Client: What are we starting from?

Consultant: A 122-residue nanobody against Mediator of RNA polymerase II transcription subunit 6. All structures and binding effects here are computed rather than measured, and may be mistaken.

Client: These are the sequences, each numbered sequentially rather than by an antibody scheme.

Target: MAAVDIRDNLLGISWVDSSWIPILNSGSVLDYFSERSNPFYDRTCNNEVVKMQRLTLEHLNQMVGVEYILLHAQEPILFIIRKQQRQSPTQVIPLADYYIIAGVIYQAPDLGSVINSRVVSVLTFFKH

Nanobody: QVQLQESGGGLVQAGGSLRLSCAVSGSIFRILALGWYRQAPGKQREFVASIAIGDRIIYRDSVKGRFTISRDNAKNTVYLQMNSLKPEDTAVYYCNALVILEGSGGELFFYWGQGTQVTVSS

Predicted structure:
């Protein structure tokens, strides 16, 4: 194994709140991602609207705009969250993916690489 | 290709100790996490312990205080020191690696070893 090097951050920055690590699971990870100090969270997103109006995440389908979803989980080590632009209940445009590895949030590689197949392939692989 | 080879399993009396090792080799750009899962007959594979980048460690609650995970970066090897073993710890133990492969464009892959049997007699 190579030693941890300068490139262990996929896009150069990462964020963590260690107090959340014992309680992270598929049900809590979006709340974790919404923490104010997380630089990857867009506070104007529709998830904030849903939270402030005490609606459920299902209401995101009826809104146009930026949202965050849990794309994949391998508890307790890995969560993948997708930032996406919703156009309709059935149409979304992926904007970015974020890997949460042992509680630390990293932005996945450039979205152009993701759209060209490689991160989508990883998601299919992990389901097995 | 990434290859994981476990060793150190065996038969031990309750209260005893074993140390598992897992050597990682192959075309790896970066290892993000190394860990151990186990599977007893008729049960689902369950998480035991992991050590991730930044030396972040997670244990299954039932093994905290008895098991210690560590790694040797020079040897690309992860270890699981298992103390105070109980019959309930009997399982096949699988090494696991979460990696990014060279040339993959940032794709994440989970790799598994073939497993090593740990049997704890009462």
């Amino acid at each position: 194994m190579a030693a941890v090097d300068i490139r262990d951050n996929l896009l150069g920055i990462s964020w963590v709140d260690s107090s959340w690590i014992p309680i992270l699971n598929s049900g809590s990870v979006l709340d974790y991602f919404s923490e104010r100090s997380n630089p990857f969270y867009d506070r104007t997103c529709n998830n904030e609207v849903v939270k402030m109006q005490r609606l459920t995440l299902e209401h995101l389908n009826q809104m146009v705009g930026v949202e965050y979803i849990l794309l994949h989980a391998q508890e307790p080590i890995l969560f993948i969250i997708r930032k996406q632009q919703r156009q309709s209940p059935t149409q979304v445009i992926p904007l970015a993916d974020y890997y949460i590895i042992a509680g630390v949030i990293y932005q996945a590689p450039d979205l152009g690489s993701v759209i060209n197949s490689r991160v989508v392939s990883v998601l299919t692989f992990f389901k097995h | 290709q990434v290859q994981l080879q476990e060793s150190g399993g065996g038969l031990v009396q309750a209260g005893g100790s074993l140390r598992l090792s897992c050597a990682v080799s192959g075309s790896i750009f970066r290892i993000l996490a190394l860990g151990w899962y186990r599977q007893a007959p008729g049960k689902q594979r369950e998480f035991v312990a992991s050590i991730a980048i930044g030396d972040r460690i997670i244990y299954r609650d039932s093994v905290k205080g008895r098991f210690t995970i560590s790694r040797d970066n020079a040897k690309n090897t992860v270890y699981l020191q298992m103390n105070s073993l109980k019959p309930e710890d009997t399982a096949v133990y699988y090494c696991n690696a979460l990696v990014i492969l060279e040339g993959s464009g940032g794709e994440l892959f989970f790799y598994w070893g073939q497993g090593t049997q740990v049997t704890v007699s009462s």

How does it sit?

Consultant: Mostly on hydrophobic side chains. Framework Phe47 lies on target Pro76 and Ile77, while CDR2's Arg56 and Ile58 meet target Ala102. Binder Leu32 and Leu98 share target Ile101. In CDR3, Leu108 rests on target Leu78 and Tyr99, and Phe110 on target Gln74 and Leu78.

Client: What's the binding verdict on A33L/E107L?

Consultant: Unfavorable: much weaker predicted binding, with no reliable pose. In CDR1, Ala33 only grazes target Ile77, and CDR3's Glu107 has no steady partner. Leucine may crowd the former site, but these sparse contacts don't settle it.

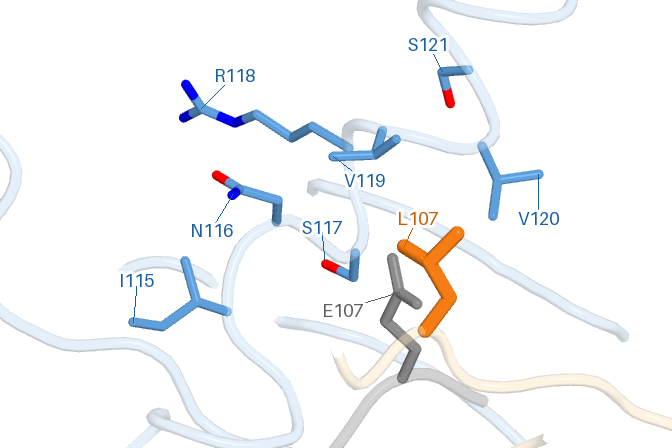
E107L near target Ser117 and Val119, with old side chains gray, new ones orange and target residues blue. These views use one predicted model apiece and draw its polar contacts as dashes; the text counts only contacts that most of the models share.

Client: What happens to binding if we go with I100K/G106F?

Consultant: It is predicted to weaken. CDR3 position 100 makes no steady contact either way. Phe106 reaches target Pro109 but lacks Gly106's backbone hydrogen bond to target Tyr99. The pose shifts, and binder Leu108 leaves target Leu78, so the losses may outweigh the new packing.

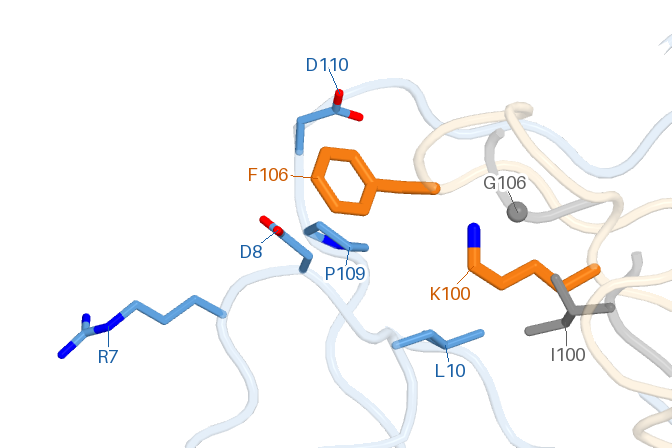
G106F/I100K with target Asp8, Leu10 and Pro109.

Client: Is F29N/I31V/I58A/G106V predicted to strengthen or weaken binding?

Consultant: To weaken it greatly; no convincing pose emerges. CDR1's Phe29 and Ile31 make little contact beforehand. Alanine shortens the side chain covering target Ala102, and valine restricts the backbone that bonds to target Tyr99. Either could matter.

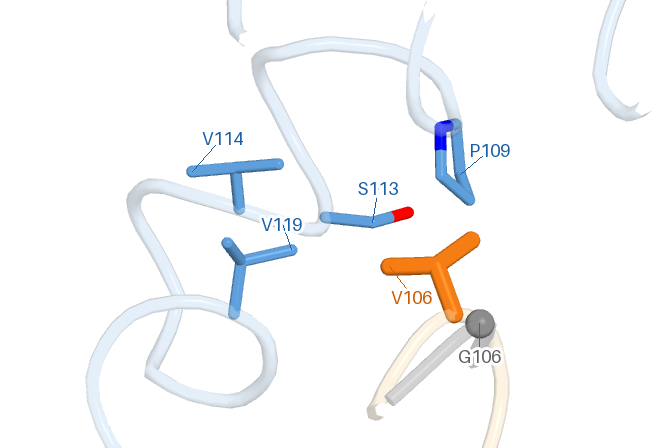
G106V near target Pro109 and Ser113.

Client: What's the verdict on G106R/L108I?

Consultant: Unfavorable: weaker binding is expected. Arg106 keeps the bond to target Tyr99 and adds packing on target Leu10 and Pro109, while Ile108 retains leucine's partners. The pose moves, but the contacts don't explain the decline.

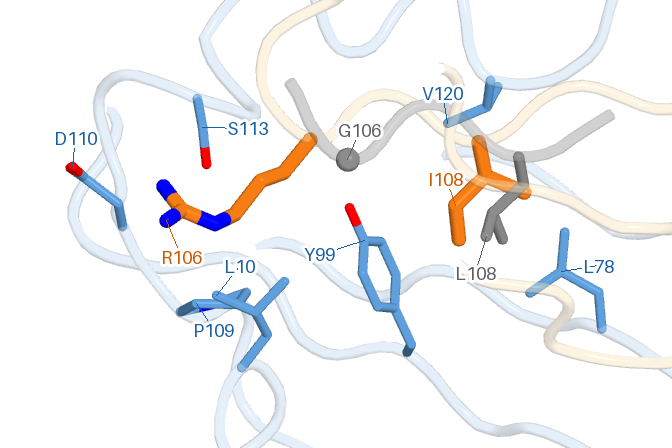
G106R/L108I with target Leu10, Leu78, Tyr99 and Pro109.

Client: What happens with A52S/I58V?

Consultant: Predicted binding gets weaker. In CDR2, Ser52 skims target Ile101 and Ala102 just as alanine does, and the shorter Val58 nearly loses target Ala102 as the pose shifts. This nonpolar patch probably gains little from a hydroxyl or a shorter side chain.

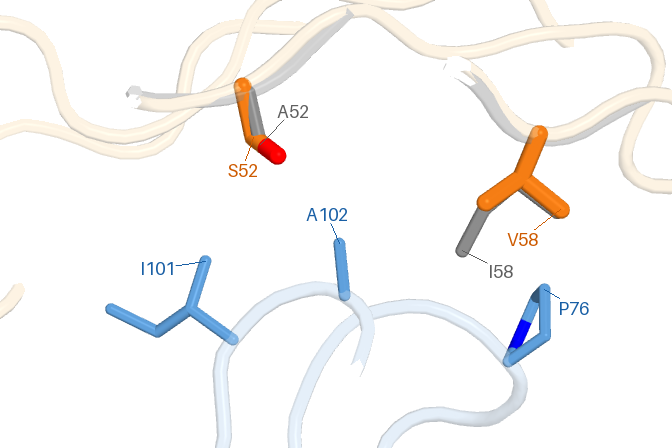
I58V/A52S with target Pro76, Ile101 and Ala102.

Client: Does A33M/L108K strengthen or weaken binding?

Consultant: It is predicted to weaken it sharply, leaving no dependable pose. Lysine brings a charge where leucine covers target Leu78 and Tyr99, which is plausibly costly. Methionine also enlarges position 33 beside target Ile77, so blame is uncertain.

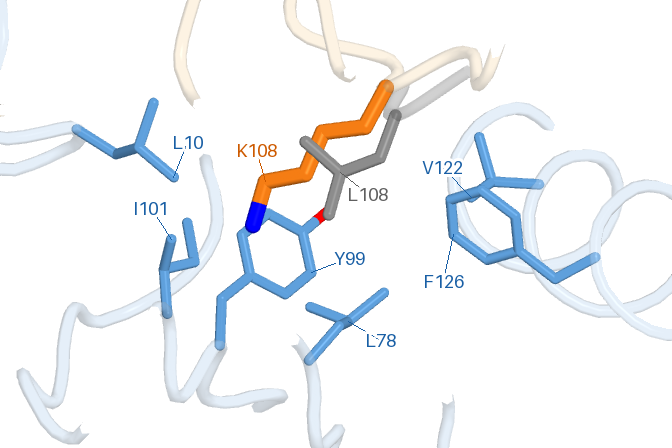
L108K near target Leu78, Tyr99 and Ile101.

Client: What's the verdict on R30F/G106W?

Consultant: Indifferent: no real predicted change, so the parent sequence stays. In CDR1, Arg30 brushes target Asp8 and Asn9, whereas Phe30 lies on target Ile6 and Arg7 in a shifted pose. Trp106 keeps the bond to target Tyr99 and adds target Pro109. Evidently position 106 can hold bulk, though the extra contacts bring no net gain.

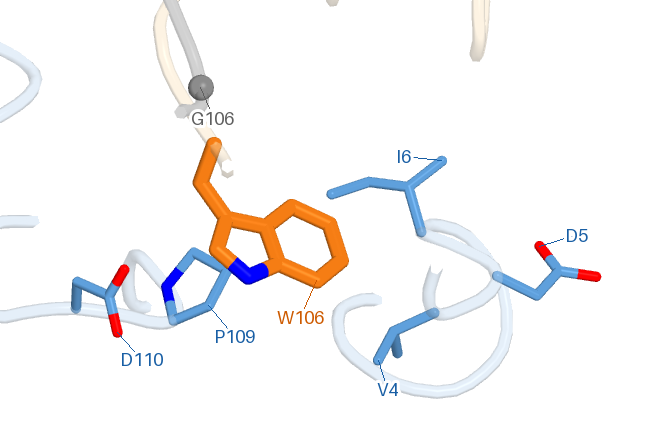
G106W near target Ile6 and Pro109.

Client: What if we go with R30K/L32F/E107I/L108S?

Consultant: Modelled binding gets far weaker, with no settled pose. Arg30 and Glu107 contribute little contact beforehand. Serine likely leaves target Leu78 and Tyr99 poorly covered, and phenylalanine may crowd target Ile101, but neither is tested alone.

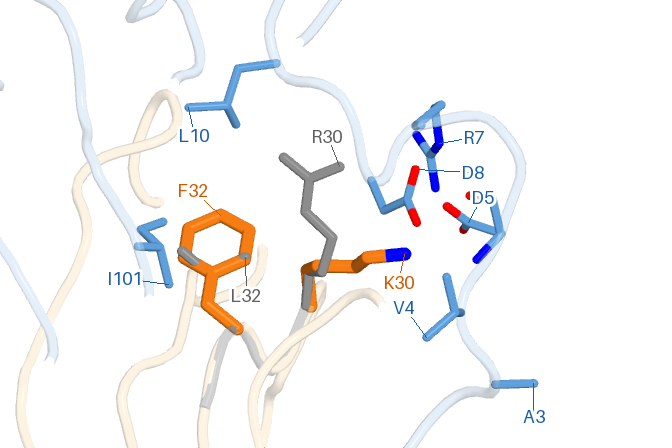
R30K/L32F near target Asp8, Leu10 and Ile101.

Client: Would I53T/L98R/G103L/G106L strengthen or weaken binding?

Consultant: Weaken it severely, by prediction, and the pose is unresolved. Arginine puts a charge where Leu98 meets target Ile101, and threonine trims the CDR2 side chain resting on target Tyr106. Replacing both glycines may also stiffen CDR3.

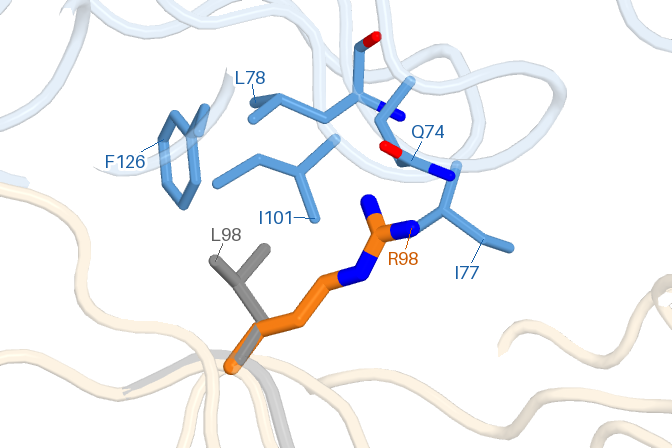
L98R near target Ile77, Leu78 and Ile101.

Client: What's the verdict on I31L/R56S/I58Y/L98F?

Consultant: Unfavorable: far weaker predicted binding and no trustworthy pose. Ile31 is peripheral, but serine lacks Arg56's reach to target Ala102 and Val104. The rings at 58 and 98 may fit poorly against target Ala102 and Ile101.

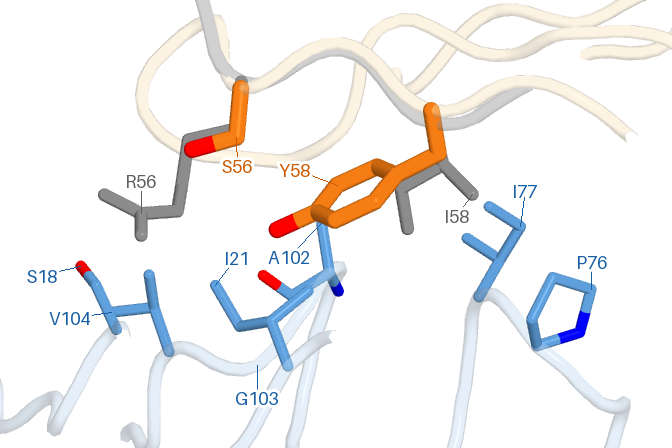
I58Y/R56S near target Ile21, Ala102 and Val104.

Client: What happens with A52V/F110M?

Consultant: Predicted binding improves, and this candidate becomes the parent sequence. Val52 presses on target Ile77 and Ala102, where alanine makes only glancing contact, and Met110 keeps phenylalanine's partners. The pose shifts, bringing framework Tyr37 and Trp112 onto target Gln74, while binder Arg56 leaves target Val104. Better filling at 52 is a plausible cause, though the swaps arrive together.

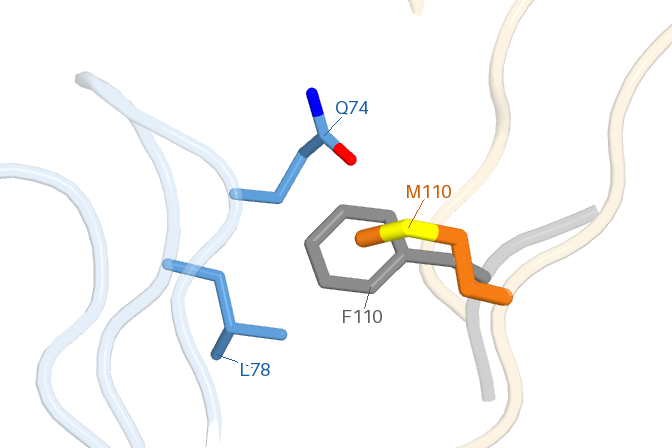
F110M with target Gln74 and Leu78.

Client: Does F29Y/I53S/L108I/M110W strengthen or weaken that parent's binding?

Consultant: It is predicted to strengthen it, so these swaps carry forward too. Trp110 spans target His72, Leu78 and Ile80, a strand surface that seems to suit a broad ring. Tyr29 trades packing on target Leu10 for a hydrogen bond to target Asp8's backbone. In the shifted pose, binder Tyr37 and Asn96 hydrogen-bond to target Gln74.

There are losses: Ser53 gives up target Tyr106, and Val52 leaves target Ile77. Ile108 still covers target Leu78 and Tyr99 but drops a backbone bond to the latter. No swap earns sole credit.

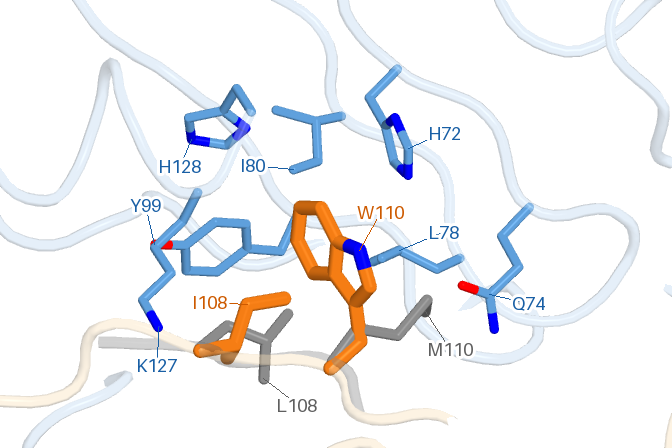
M110W/L108I with target His72, Leu78, Ile80 and Tyr99.

Client: What's the verdict on V52A/E107G/I108L/W110L?

Consultant: Unfavorable: much weaker computed binding. Ala52 hardly reaches target Ala102, and Gly107 loses glutamate's light touch on target Tyr99 and Pro109. Leu108 keeps only target Tyr99, and Leu110 meets target Gln74 instead of tryptophan's broad patch. The nanobody shifts, losing the hydrogen bonds from its Arg56 and Asn96.

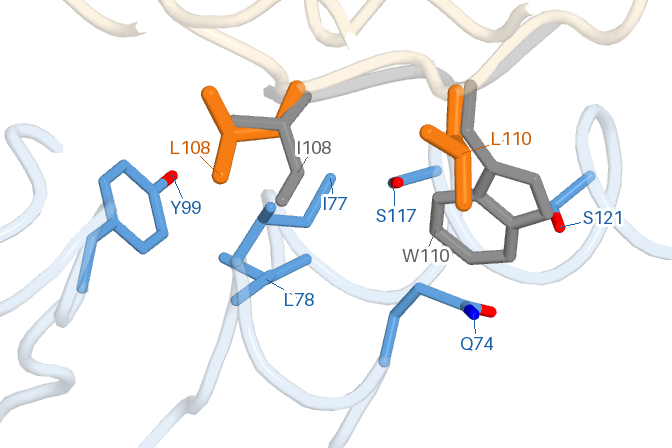
W110L/I108L with target Gln74, Leu78 and Tyr99.

Client: And what happens with just V52A/E107G?

Consultant: Predicted binding again gets far weaker, so this pair suffices even with Trp110 present. Ala52 recedes from target Ala102, and Gly107 only skims the surface. As the pose moves, binder Arg56 loses its bond to target Ala102's backbone, Leu98 leaves target Ile101, and Ile108 leaves target Leu78. Lost packing or a floppier CDR3 could be responsible.

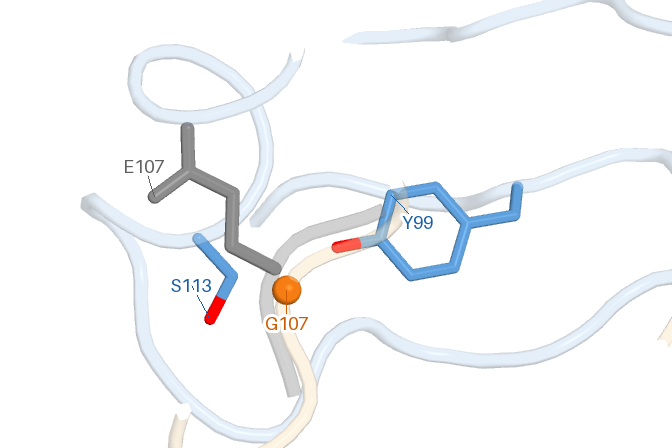
E107G near target Tyr99 and Ser113.

Client: Is V52I/R56M/E107W/I108F predicted to strengthen or weaken binding?

Consultant: To weaken it greatly, with no credible pose. Methionine's side chain cannot hydrogen-bond as arginine's can, which may cost the link to target Ala102. The other swaps add bulk, possibly too much beside target Ala102, Tyr99 and Leu78.

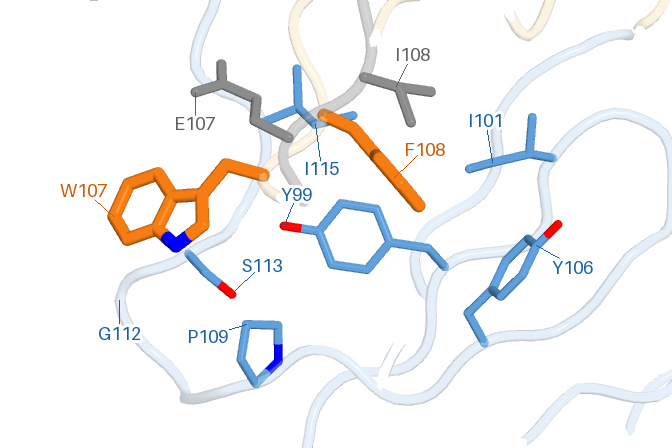
I108F/E107W near target Tyr99, Ile101 and Pro109.

Client: Which design comes out best?

Consultant: The one carrying F29Y/A52V/I53S/L108I/F110W. Its predicted binding is far better than the start's, with moderate confidence in the interface.

Its sequence: QVQLQESGGGLVQAGGSLRLSCAVSGSIYRILALGWYRQAPGKQREFVASIVSGDRIIYRDSVKGRFTISRDNAKNTVYLQMNSLKPEDTAVYYCNALVILEGSGGEIFWYWGQGTQVTVSS

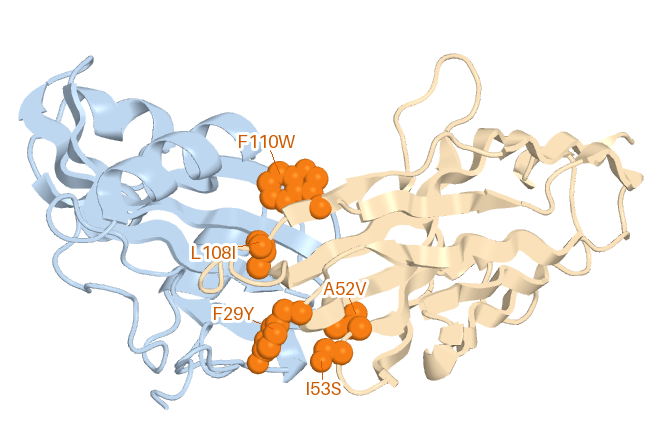
The final complex, with the target pale blue, the binder pale orange and changed side chains as orange spheres.

Client: So what does this target want from a binder?

Consultant: The predictions favor hydrophobic cover for its strands: binder Trp110 over target His72, Leu78 and Ile80, Ile108 over target Leu78 and Tyr99, Leu98 against target Ile101, and Phe47 on target Pro76 and Ile77. A compact Val52 suits target Ala102.

Around that core they favor polar partners: binder Tyr37 and Asn96 for target Gln74, Arg56 for target Ala102's backbone, and Tyr29 plus a salt-bridging Arg30 for target Asp8.

They disfavor charged or small polar replacements at binder positions 98 and 108, enlarging 33, replacing Arg56, and shrinking 52 together with 107. Bulk at 106 shows no benefit. Since every candidate combines swaps, these preferences remain inferences.